# Reading a CBS domain surface: lessons for a two-helix binder

The target is a CBS domain-containing protein from an unclassified member of the Planctomycetaceae.

Target sequence: MTIEINLQSDKVENALADNAVVGIPSATLKEVLSLMKDQAVGSVLICLDRKLVGIFTERDALKAMVENVDLAVPISDLMTTDVLTITEGAPLANAIRLMTKGKCRRLPIVNTEGLLVGIVKVSGIIDYFIEHFPEKVFNLPPQPNVVMPEREGA

The binder is a minibinder of 83 residues, and it begins here.

Starting binder sequence: DKDEEESEEEIEKLIEAIKEAKKQPKKIAARIKAQMKKYAKNSEQYILYLELMKLIRRYFVDKIKKIRDQLDRIRKKKEEEDQ

The predicted pose of the binder on its target:
């Protein structure tokens, strides 16, 4: 029995990334850059009391370095606060539309209270699609362990 | 001598990764097109599959660019060491 994909009824949780990397608004630029390096991620979600309040990306990091920003400034001064999100339980179709229009490769998933519950990524949608169209999906070669992570650049 | 062998091995891994990244969008697109046949061309589902193919295409173009940039950096470093 083959599970049929329906982009209108399948939920964003079906393409959920395992872990979002989270920082707090009072964390310094130095701390957030170290967190990005240590966790090998291209972005850090910024939360206050579990509520999503911003995002800090590799593009934000590059801008800060070019402008020679003091490493001690709080990330709340540097982060993007108008974060494009998607609601828990939303259809995958909505994530696809938002990612296409917003030109983004990841969307934080929030509940109705604005609490962060996860992140959906384009790579996760692709993996979900591959796994649920089993016509020779298991014959695809494994992705190599190349130093090129699937993280988005700035 | 060992550094050269490791560098050449890394270059080959990156070249293979580019080859795989070029093949994957074709395979995925074929599966999406098969699903699209179930829907009328102006239906919401058909349009969503068109949007999905656009996202997938962009994802692999960006992935190839990142790998190519890494390959170029390794080749430039090796060229500078040889000079």
């Amino acid at each position: 029995m083959t599970i049929e994909i329906n982009l209108q009824s399948d939920k964003v949780e079906n393409a959920l990334a395992d872990n979002a990397v989270v920082g707090i608004p009072s964390a310094t630029l130095k701390e957030v850059l170290s967190l990005m390096k240590d966790q090998a991620v291209g972005s850090v979600l910024i939360c206050l009391d579990r509520k999503l309040v911003g995002i800090f990306t590799e593009r934000d990091a590059l801008k800060a370095m070019v402008e020679n920003v003091d490493l001690a400034v709080p990330i709340s001064d540097l982060m993007t606060t108008d974060v494009l999100t998607i609601t828990e339980g939303a259809p995958l179709a909505n994530a696809i539309r938002l990612m296409t229009k917003g030109k983004c490769r990841r969307l934080p998933i929030v509940n109705t209270e604005g609490l962060l519950v996860g992140i959906v990524k384009v790579s996760g949608i692709i993996d979900y699609f591959i796994e649920h169209f089993p016509e020779k999906v298991f014959n695809l070669p494994p992705q190599p362990n190349v130093v090129m992570p699937e993280r988005e650049g700035a | 001598d060992k550094d050269e062998e490791e560098s050449e091995e890394e270059i080959e891994k990156l070249i293979e990764a580019i080859k795989e990244a070029k093949k994957q969008p074709k395979k995925i697109a074929a599966r999406i097109k098969a699903q699209m046949k179930k829907y009328a061309k102006n239906s919401e589902q058909y349009i969503l599959y068109l949007e999905l193919m656009k996202l997938i295409r962009r994802y692999f173009v960006d992935k190839i660019k990142k790998i190519r940039d890494q390959l170029d950096r390794i080749r430039k470093k090796k060229e500078e060491e040889d000079q």

The binder meets the target through two helices. The target offers two helical stretches, one around Ala93 to Thr100 and one from Val122 to Ile130. Both are rich in greasy side chains such as Ile96, Ile126 and Phe129. Around them lie loops: an early one with Glu4, Leu7 and Gln8, a basic one with Lys103 and Arg105, and a late tail from Phe133 to Glu150 that includes several prolines.

Structures and outcomes alike are computed: a structure prediction model's view of the interface stands in for any measurement. Each step below tests replacements on the parent, the best design so far. Try to answer each question before reading on.

## R31M/D62Y

Q: Binder residue 31 is on helix 1 and residue 62 is on helix 2. Any binding penalty from R31M/D62Y?

A: None is predicted; it's a bonus, and both replacements join the parent. Arg31 lies against target Phe133 and hydrogen-bonds to the backbone of Glu135. Met31 gives up that bond but touches Phe129, Ile130 and Phe133. Asp62 has a salt bridge with target Arg105, while Tyr62 rests against the same arginine. A likely reason is that greasy methionine suits this greasy patch, though the step doesn't separate the two replacements.

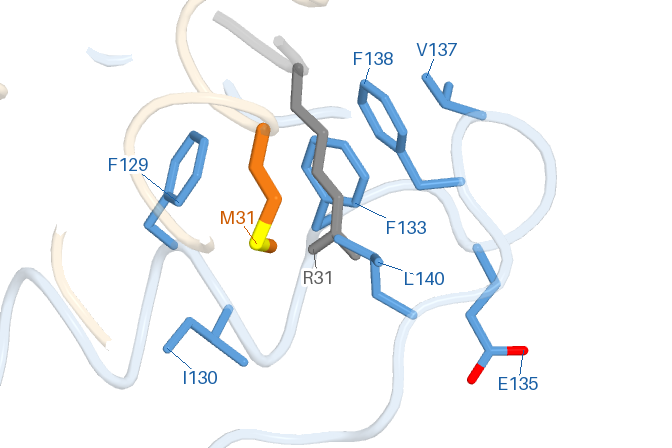
Close-up of R31M, with the old side chain gray, the new one orange and target residues including Phe129, Ile130, Phe133 and Glu135 blue. Dashes in these pictures mark polar contacts in a single prediction; the text goes by what most predictions agree on, which may be fewer bonds.

## Q24R/L48I

Q: Residue 24 is on helix 1 and residue 48 on helix 2. Is Q24R/L48I likely to make the binder stickier toward the target?

A: Yes, likely stickier by prediction, and both replacements are kept. Gln24 has no lasting contact, and Arg24 only grazes target Asp127 and Ile130. Leu48 touches target Leu7, Gln8, Ala93, Ile96 and Arg97; Ile48 keeps all but Ile96. The pose also shifts, and these contacts don't clearly explain the gain.

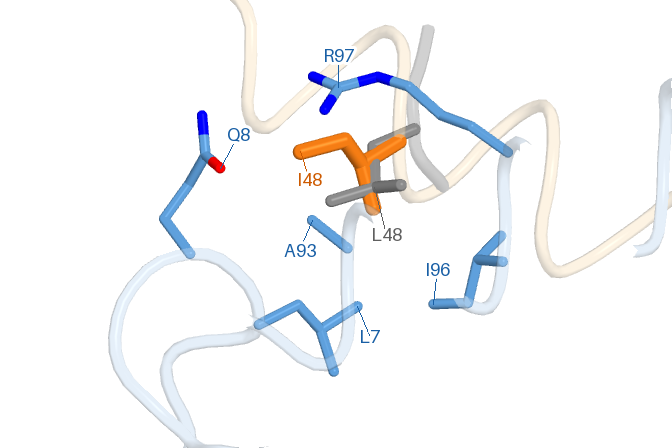
Close-up of L48I beside target residues Leu7, Gln8, Ala93, Ile96 and Arg97.

## I28V/I56V/Y62E

Q: Residue 28 is on helix 1; residues 56 and 62 are on helix 2. Would the I28V/I56V/Y62E variant outcompete the parent for the target?

A: No, plausibly it would lose, so the parent stays. Val28 still meets target Ile130 and Val56 still meets Ile126, as the isoleucines do. Glu62 trades tyrosine's contact with target Arg105 for a salt bridge, and binder Arg58 loses its hydrogen bond to the backbone of Thr100. The smaller valines perhaps fill the greasy surface less well, but the three replacements can't be told apart.

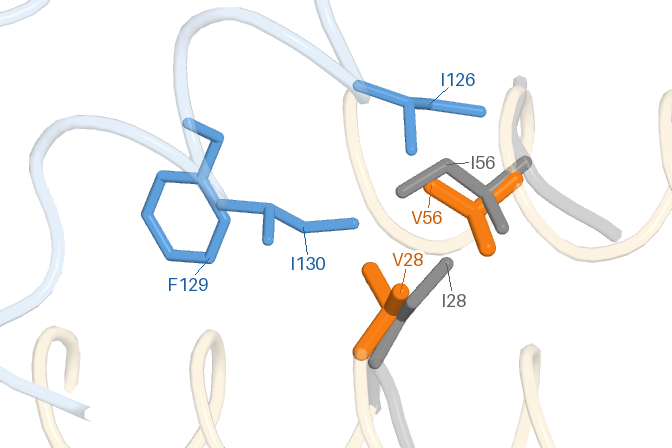
Close-up of I28V and I56V beside target residues Ile126, Phe129 and Ile130.

## K2M/K27Y/E51L

Q: Residue 2 is in the leading loop, residue 27 on helix 1 and residue 51 on helix 2. Would you expect K2M/K27Y/E51L to help this binder engage the target?

A: Yes, it should help, according to the model, and all three replacements carry forward. Residue 2 has no lasting contact before or after. Lys27 has none either, while Tyr27 lightly brushes target Phe138. Glu51 only grazes Ile96 and Thr100, whereas Leu51 settles against Arg97. Leucine probably gains by covering the arginine's carbon chain, though the credit remains shared.

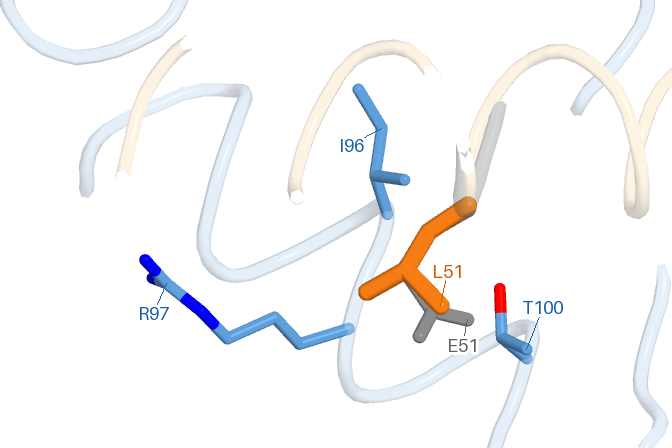
Close-up of E51L beside target residues Ile96, Arg97 and Thr100.

## Y27L/E44Q

Q: Residue 27 is on helix 1 and residue 44 is on helix 2, near the target's early loop. Briefly: Y27L/E44Q and binding?

A: No predicted effect, and the parent stays. Tyr27's light touch on target Phe138 becomes a leucine contact with Leu140. Glu44 hydrogen-bonds to Gln8; Gln44 hydrogen-bonds to Arg97 instead. One modest contact replaces another at each position, which may be why the balance hardly moves.

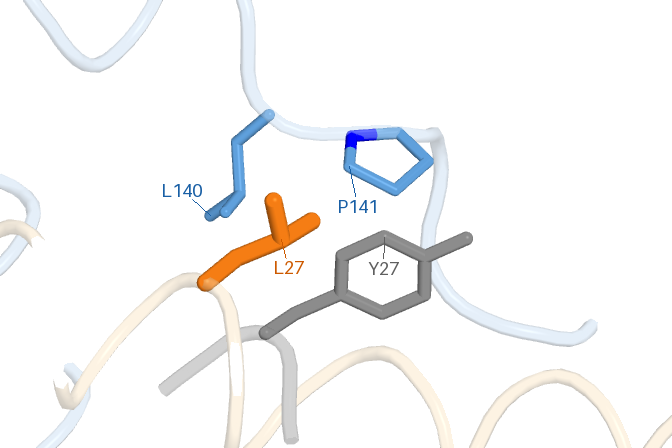
Close-up of Y27L beside target residues Leu140 and Pro141.

## L51M/L55M

Q: Both residues are on helix 2, facing the target helix that holds Arg97 and Met99. If L51M/L55M were adopted, would it be worth keeping for binding purposes?

A: No, predicted binding declines with it, and both leucines stay. Met51 keeps Arg97 and adds Thr100, including a hydrogen bond from the binder's own backbone. Met55 gives up target Ile96, keeps Met99 and Val122, and gains Ile125. The pose shifts, bringing Arg24 and Tyr27 to Pro141. On contacts alone this looks no poorer, so they don't explain the decline.

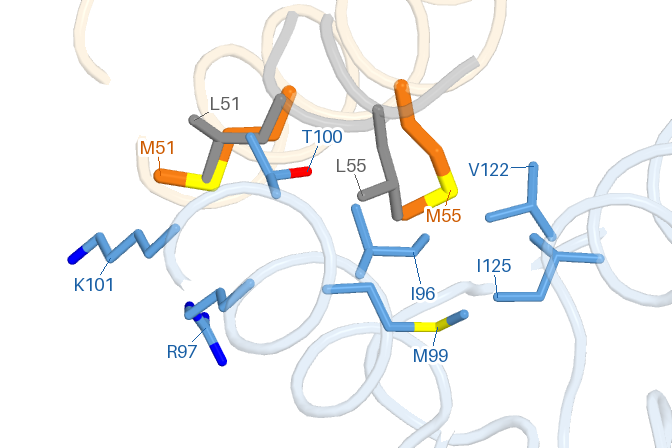
Close-up of L55M and L51M beside target residues including Ile96, Arg97, Thr100 and Ile125.

## M31Y/E44Q/L52E

Q: Residue 31 is on helix 1; residues 44 and 52 are on helix 2. Any binding penalty from M31Y/E44Q/L52E?

A: Yes, a large penalty is predicted, and the parent stays. In the parent, Met31 meets Phe129, Ile130, Phe133 and Phe138 of the target, Glu44 bonds to Gln8, and Leu52 meets Ile96. For the variant the model finds no pose it can trust, so no new contacts can be read. The charge of Glu52, facing a greasy surface, is a likely contributor. E44Q also appears in the previous neutral step, which makes it a less likely culprit.

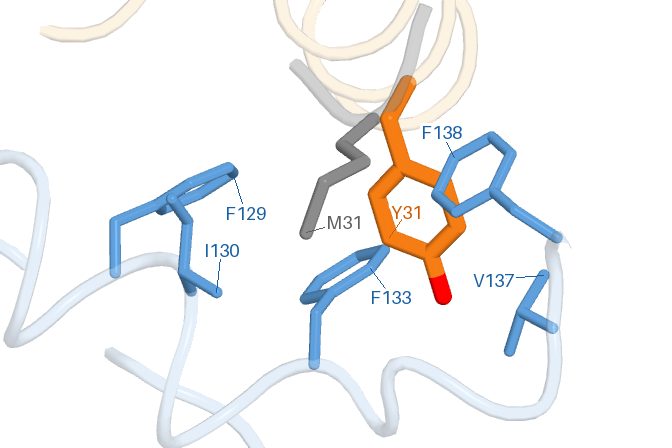
Close-up of M31Y, with the variant laid onto the earlier design's pose, beside target residues including Phe129, Ile130 and Phe133.

## M31F/K54L

Q: Residue 31 is on helix 1 and residue 54 on helix 2. Is M31F/K54L likely to make the binder stickier toward the target?

A: No, likely far less sticky by prediction, and the parent stays. Phe31 keeps target Phe133 and gains Val137, but loses Phe129, Ile130 and Phe138. Residue 54 merely grazes Thr100 either way. The pose shifts, and binder Lys38 loses its salt bridge with Glu4 while Tyr39 moves against that residue. The rigid ring perhaps adapts less well here than flexible methionine.

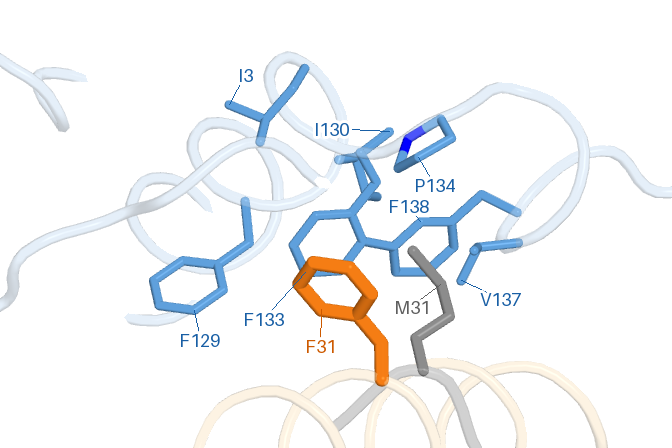
Close-up of M31F beside target residues including Phe129, Ile130, Phe133 and Val137.

## A30G/E44A

Q: Residue 30 is on helix 1 and residue 44 on helix 2. Would the A30G/E44A variant outcompete the parent for the target?

A: Plausibly not; they look evenly matched in the model, and the parent stays. Ala30's faint touch on target Phe138 disappears. Glu44's hydrogen bond to Gln8 shrinks to a graze from Ala44. As the pose shifts, Leu14 meets Val146, Glu20 meets Pro142 and Lys23 meets Pro141, and these new contacts may offset the losses.

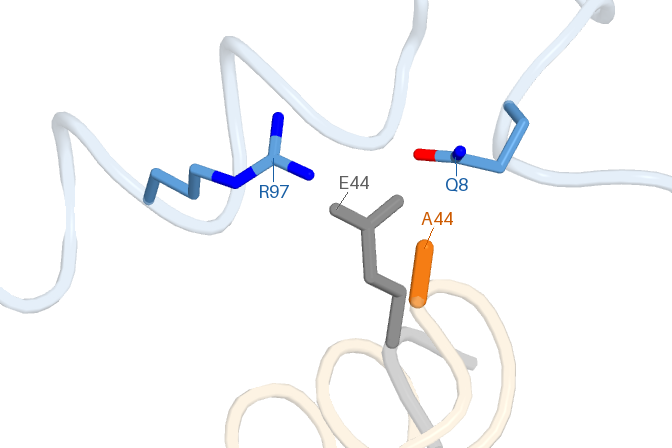
Close-up of E44A beside target residues Gln8 and Arg97.

## K38L/L52I/Y62W

Q: Residue 38 is on helix 1; residues 52 and 62 are on helix 2. Would you expect K38L/L52I/Y62W to help this binder engage the target?

A: No, it should hinder engagement badly, by the model's account, and the parent stays. Leu38 cannot keep the salt bridge Lys38 makes with target Glu4. Ile52 holds Ile96 and adds Leu7, and Trp62 stays on Arg105. The pose shifts: Met31 loses Phe129 and Ile130, and Gln35 loses Phe129. The lost charge pairing may matter, but no single replacement can be blamed.

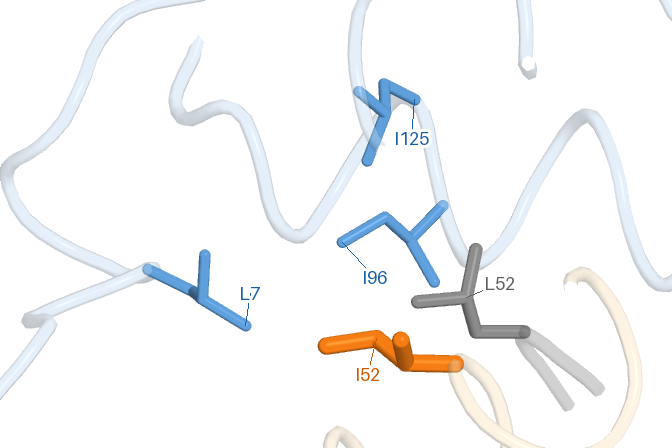
Close-up of L52I beside target residues Leu7, Ile96 and Ile125.

## I56W/Y59N

Q: Both residues are on helix 2, facing the target helix from Val122 to Ile130. Briefly: I56W/Y59N and binding?

A: Impairs it badly, the model predicts, and the parent stays. Trp56 still meets target Ile126, as Ile56 does. Tyr59 touches Val122, Ser123 and Ile126, while Asn59 holds only Val122. Small, polar asparagine probably covers this surface less well, though bulky Trp56 may share the blame.

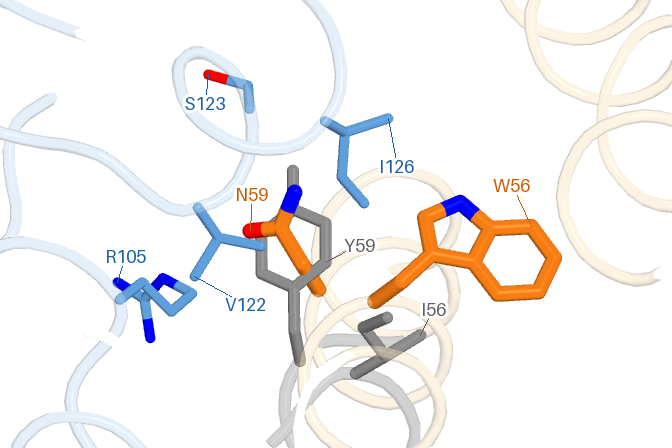
Close-up of Y59N and I56W beside target residues Arg105, Val122, Ser123 and Ile126.

## R24E/E44Y

Q: Residue 24 is on helix 1 and residue 44 on helix 2. If R24E/E44Y were adopted, would it be worth keeping for binding purposes?

A: No, predicted binding declines sharply with it, and the parent stays. Arg24's slight touch on target Ile130 vanishes with Glu24. Tyr44 swaps the hydrogen bond to Gln8 for contact with Gln8 and Ala93. The pose shifts too. These modest local changes don't account for so large a drop.

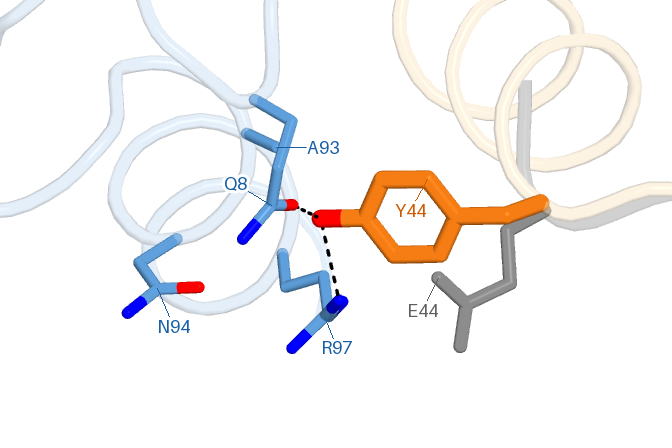
Close-up of E44Y, with the old binder laid onto the new pose, beside target residues Gln8, Ala93, Asn94 and Arg97.

## K38Y/E44N/L52E

Q: Residue 38 is on helix 1; residues 44 and 52 are on helix 2. Any binding penalty from K38Y/E44N/L52E?

A: Yes, a large one is predicted, and the parent stays. The parent's Lys38 pairs with target Glu4, Glu44 bonds to Gln8 and Leu52 meets Ile96. The variant again has no pose firm enough to read. Glu52 likely places a charge where the target is greasy, although the lost lysine could contribute.

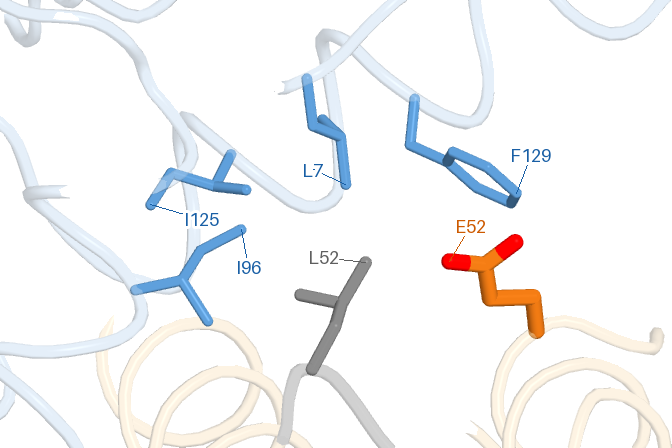
Close-up of L52E, with the variant laid onto the earlier design's pose, beside target residues Leu7, Ile96, Ile125 and Phe129.

## Y27F/I28V

Q: These neighbors are both on helix 1. Is Y27F/I28V likely to make the binder stickier toward the target?

A: No, likely less sticky by prediction, and the parent stays. Phe27 leaves target Phe138 for a fuller contact with Leu140. Val28 only grazes Ile126 and Ile130, where Ile28 sits firmly against Ile130. The pose shifts, and Leu55 gains Thr100. The shorter valine is a plausible cause, but the pair is not separated.

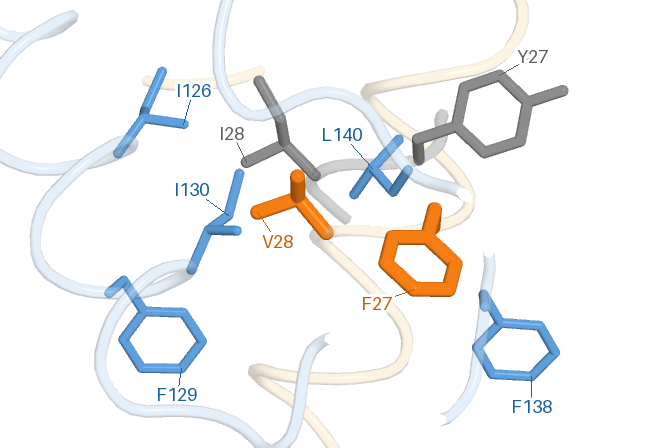
Close-up of Y27F and I28V beside target residues including Ile126, Ile130, Phe138 and Leu140.

## L52F/F60Y/I67Y

Q: All three residues are on helix 2. Would the L52F/F60Y/I67Y variant outcompete the parent for the target?

A: Yes, plausibly it would, and all three replacements join the parent. Leu52 meets only target Ile96; Phe52 reaches Ile96, Ile125, Ile126 and Phe129. Phe60 grazes Ile126, while Tyr60 hydrogen-bonds to Gln143. Ile67 has no lasting contact, but Tyr67 touches Pro144 and Val146 and bonds to the backbone of Pro144. The pose shifts, adding contacts from Leu14, Lys23 and Arg24 to the tail. Larger aromatic side chains probably cover more surface, with the credit shared.

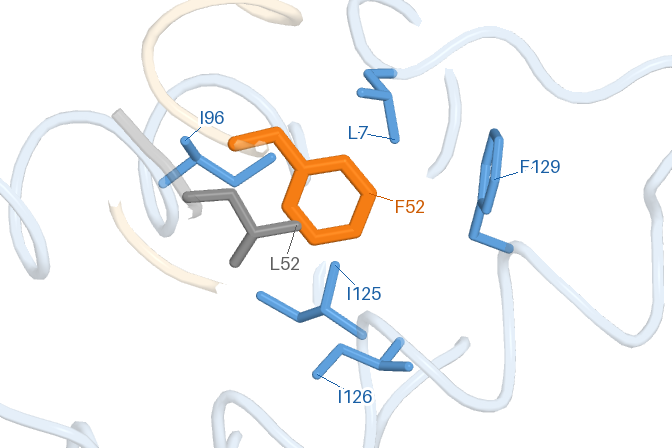
Close-up of L52F beside target residues Leu7, Ile96, Ile125, Ile126 and Phe129.

## A17D/Y60L

Q: Residue 17 is on helix 1 and residue 60 on helix 2. Would you expect A17D/Y60L to help this binder engage the target?

A: No, it should hinder engagement strongly, the model suggests, and the parent stays. Ala17 touches target Val146; Asp17 does not. Leu60 cannot make Tyr60's hydrogen bond to Gln143. With the pose shift, Leu14, Lys23 and Arg24 also lose their contacts with the tail. A charge near greasy Val146 is a likely problem, but the two replacements act together.

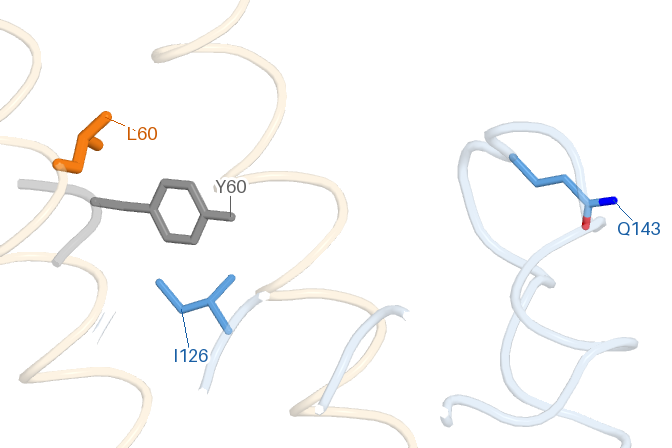
Close-up of Y60L beside target residues Ile126 and Gln143.

## K23M/I48V/R58L

Q: Residue 23 is on helix 1; residues 48 and 58 are on helix 2. Briefly: K23M/I48V/R58L and binding?

A: No predicted effect, so the parent stays. Met23 loses target Pro141. Val48 keeps Leu7 and Ala93 but swaps Arg97 for Ile96. Leu58 drops Arg58's contact with Lys103 and its bonds to the backbones of Met99, Thr100 and Cys104, and Tyr67 loses its bond to Pro144. Contacts alone don't explain why so many losses cost so little.

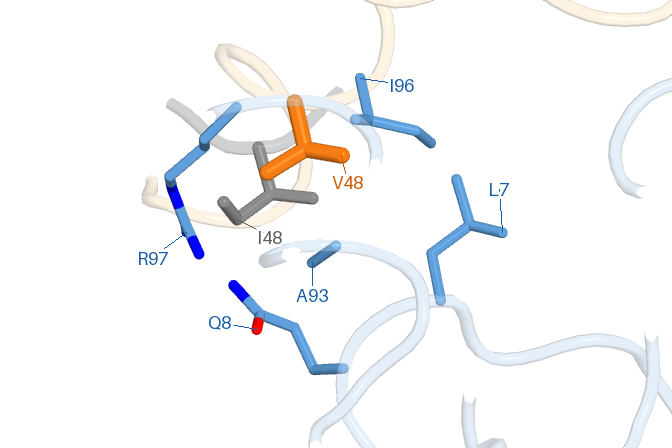
Close-up of I48V beside target residues Leu7, Gln8, Ala93, Ile96 and Arg97.

## The best design

The overall best is the parent formed by L52F/F60Y/I67Y on top of the earlier kept replacements. It is predicted to be far better than the starting binder.

Final binder sequence: DMDEEESEEEIEKLIEAIKEAKKRPKYIAAMIKAQMKKYAKNSEQYIIYLLFMKLIRRYYVYKIKKYRDQLDRIRKKKEEEDQ

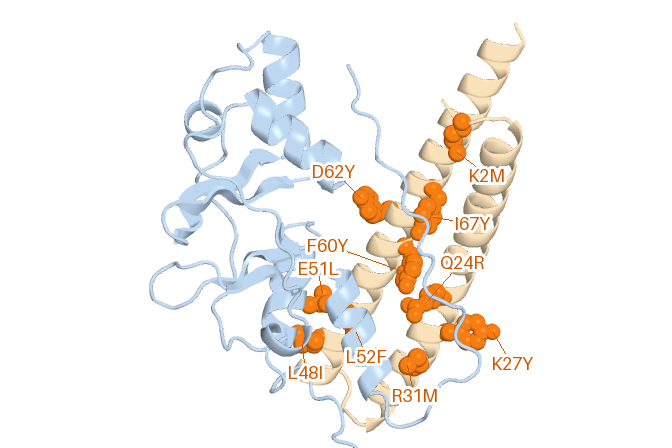
The whole final complex, with the target pale blue, the binder pale orange and the side chains that differ from the start shown as orange spheres.

## What this target wants from a binder

The predictions favor a greasy center. Binder position 52 faces target Ile96, Ile125, Ile126 and Phe129, and phenylalanine is the kept choice; both steps with glutamate there fare far worse. Position 31 appears to want flexible methionine against Phe129, Ile130 and Phe133, since tyrosine and phenylalanine each appear in a much weaker variant, though never alone. Isoleucine at 28 and 56, leucine at 51 and 55, and tyrosine at 59 also look worth keeping, with the same caution.

At the edges, polarity has its place. Lys38 can pair with target Glu4, and both steps that remove it do badly, but each also changes position 52. Tyrosines at 60 and 67 reach the target's late tail, where small Ala17 fits beside Val146.

Some positions seem forgiving. Position 44 accepts glutamine or alanine in neutral steps, while tyrosine there appears in a poor one. Valine at 48 and the loss of Arg58's bonds are tolerated together. Above all, the predictions advise against placing an acidic side chain against the greasy center.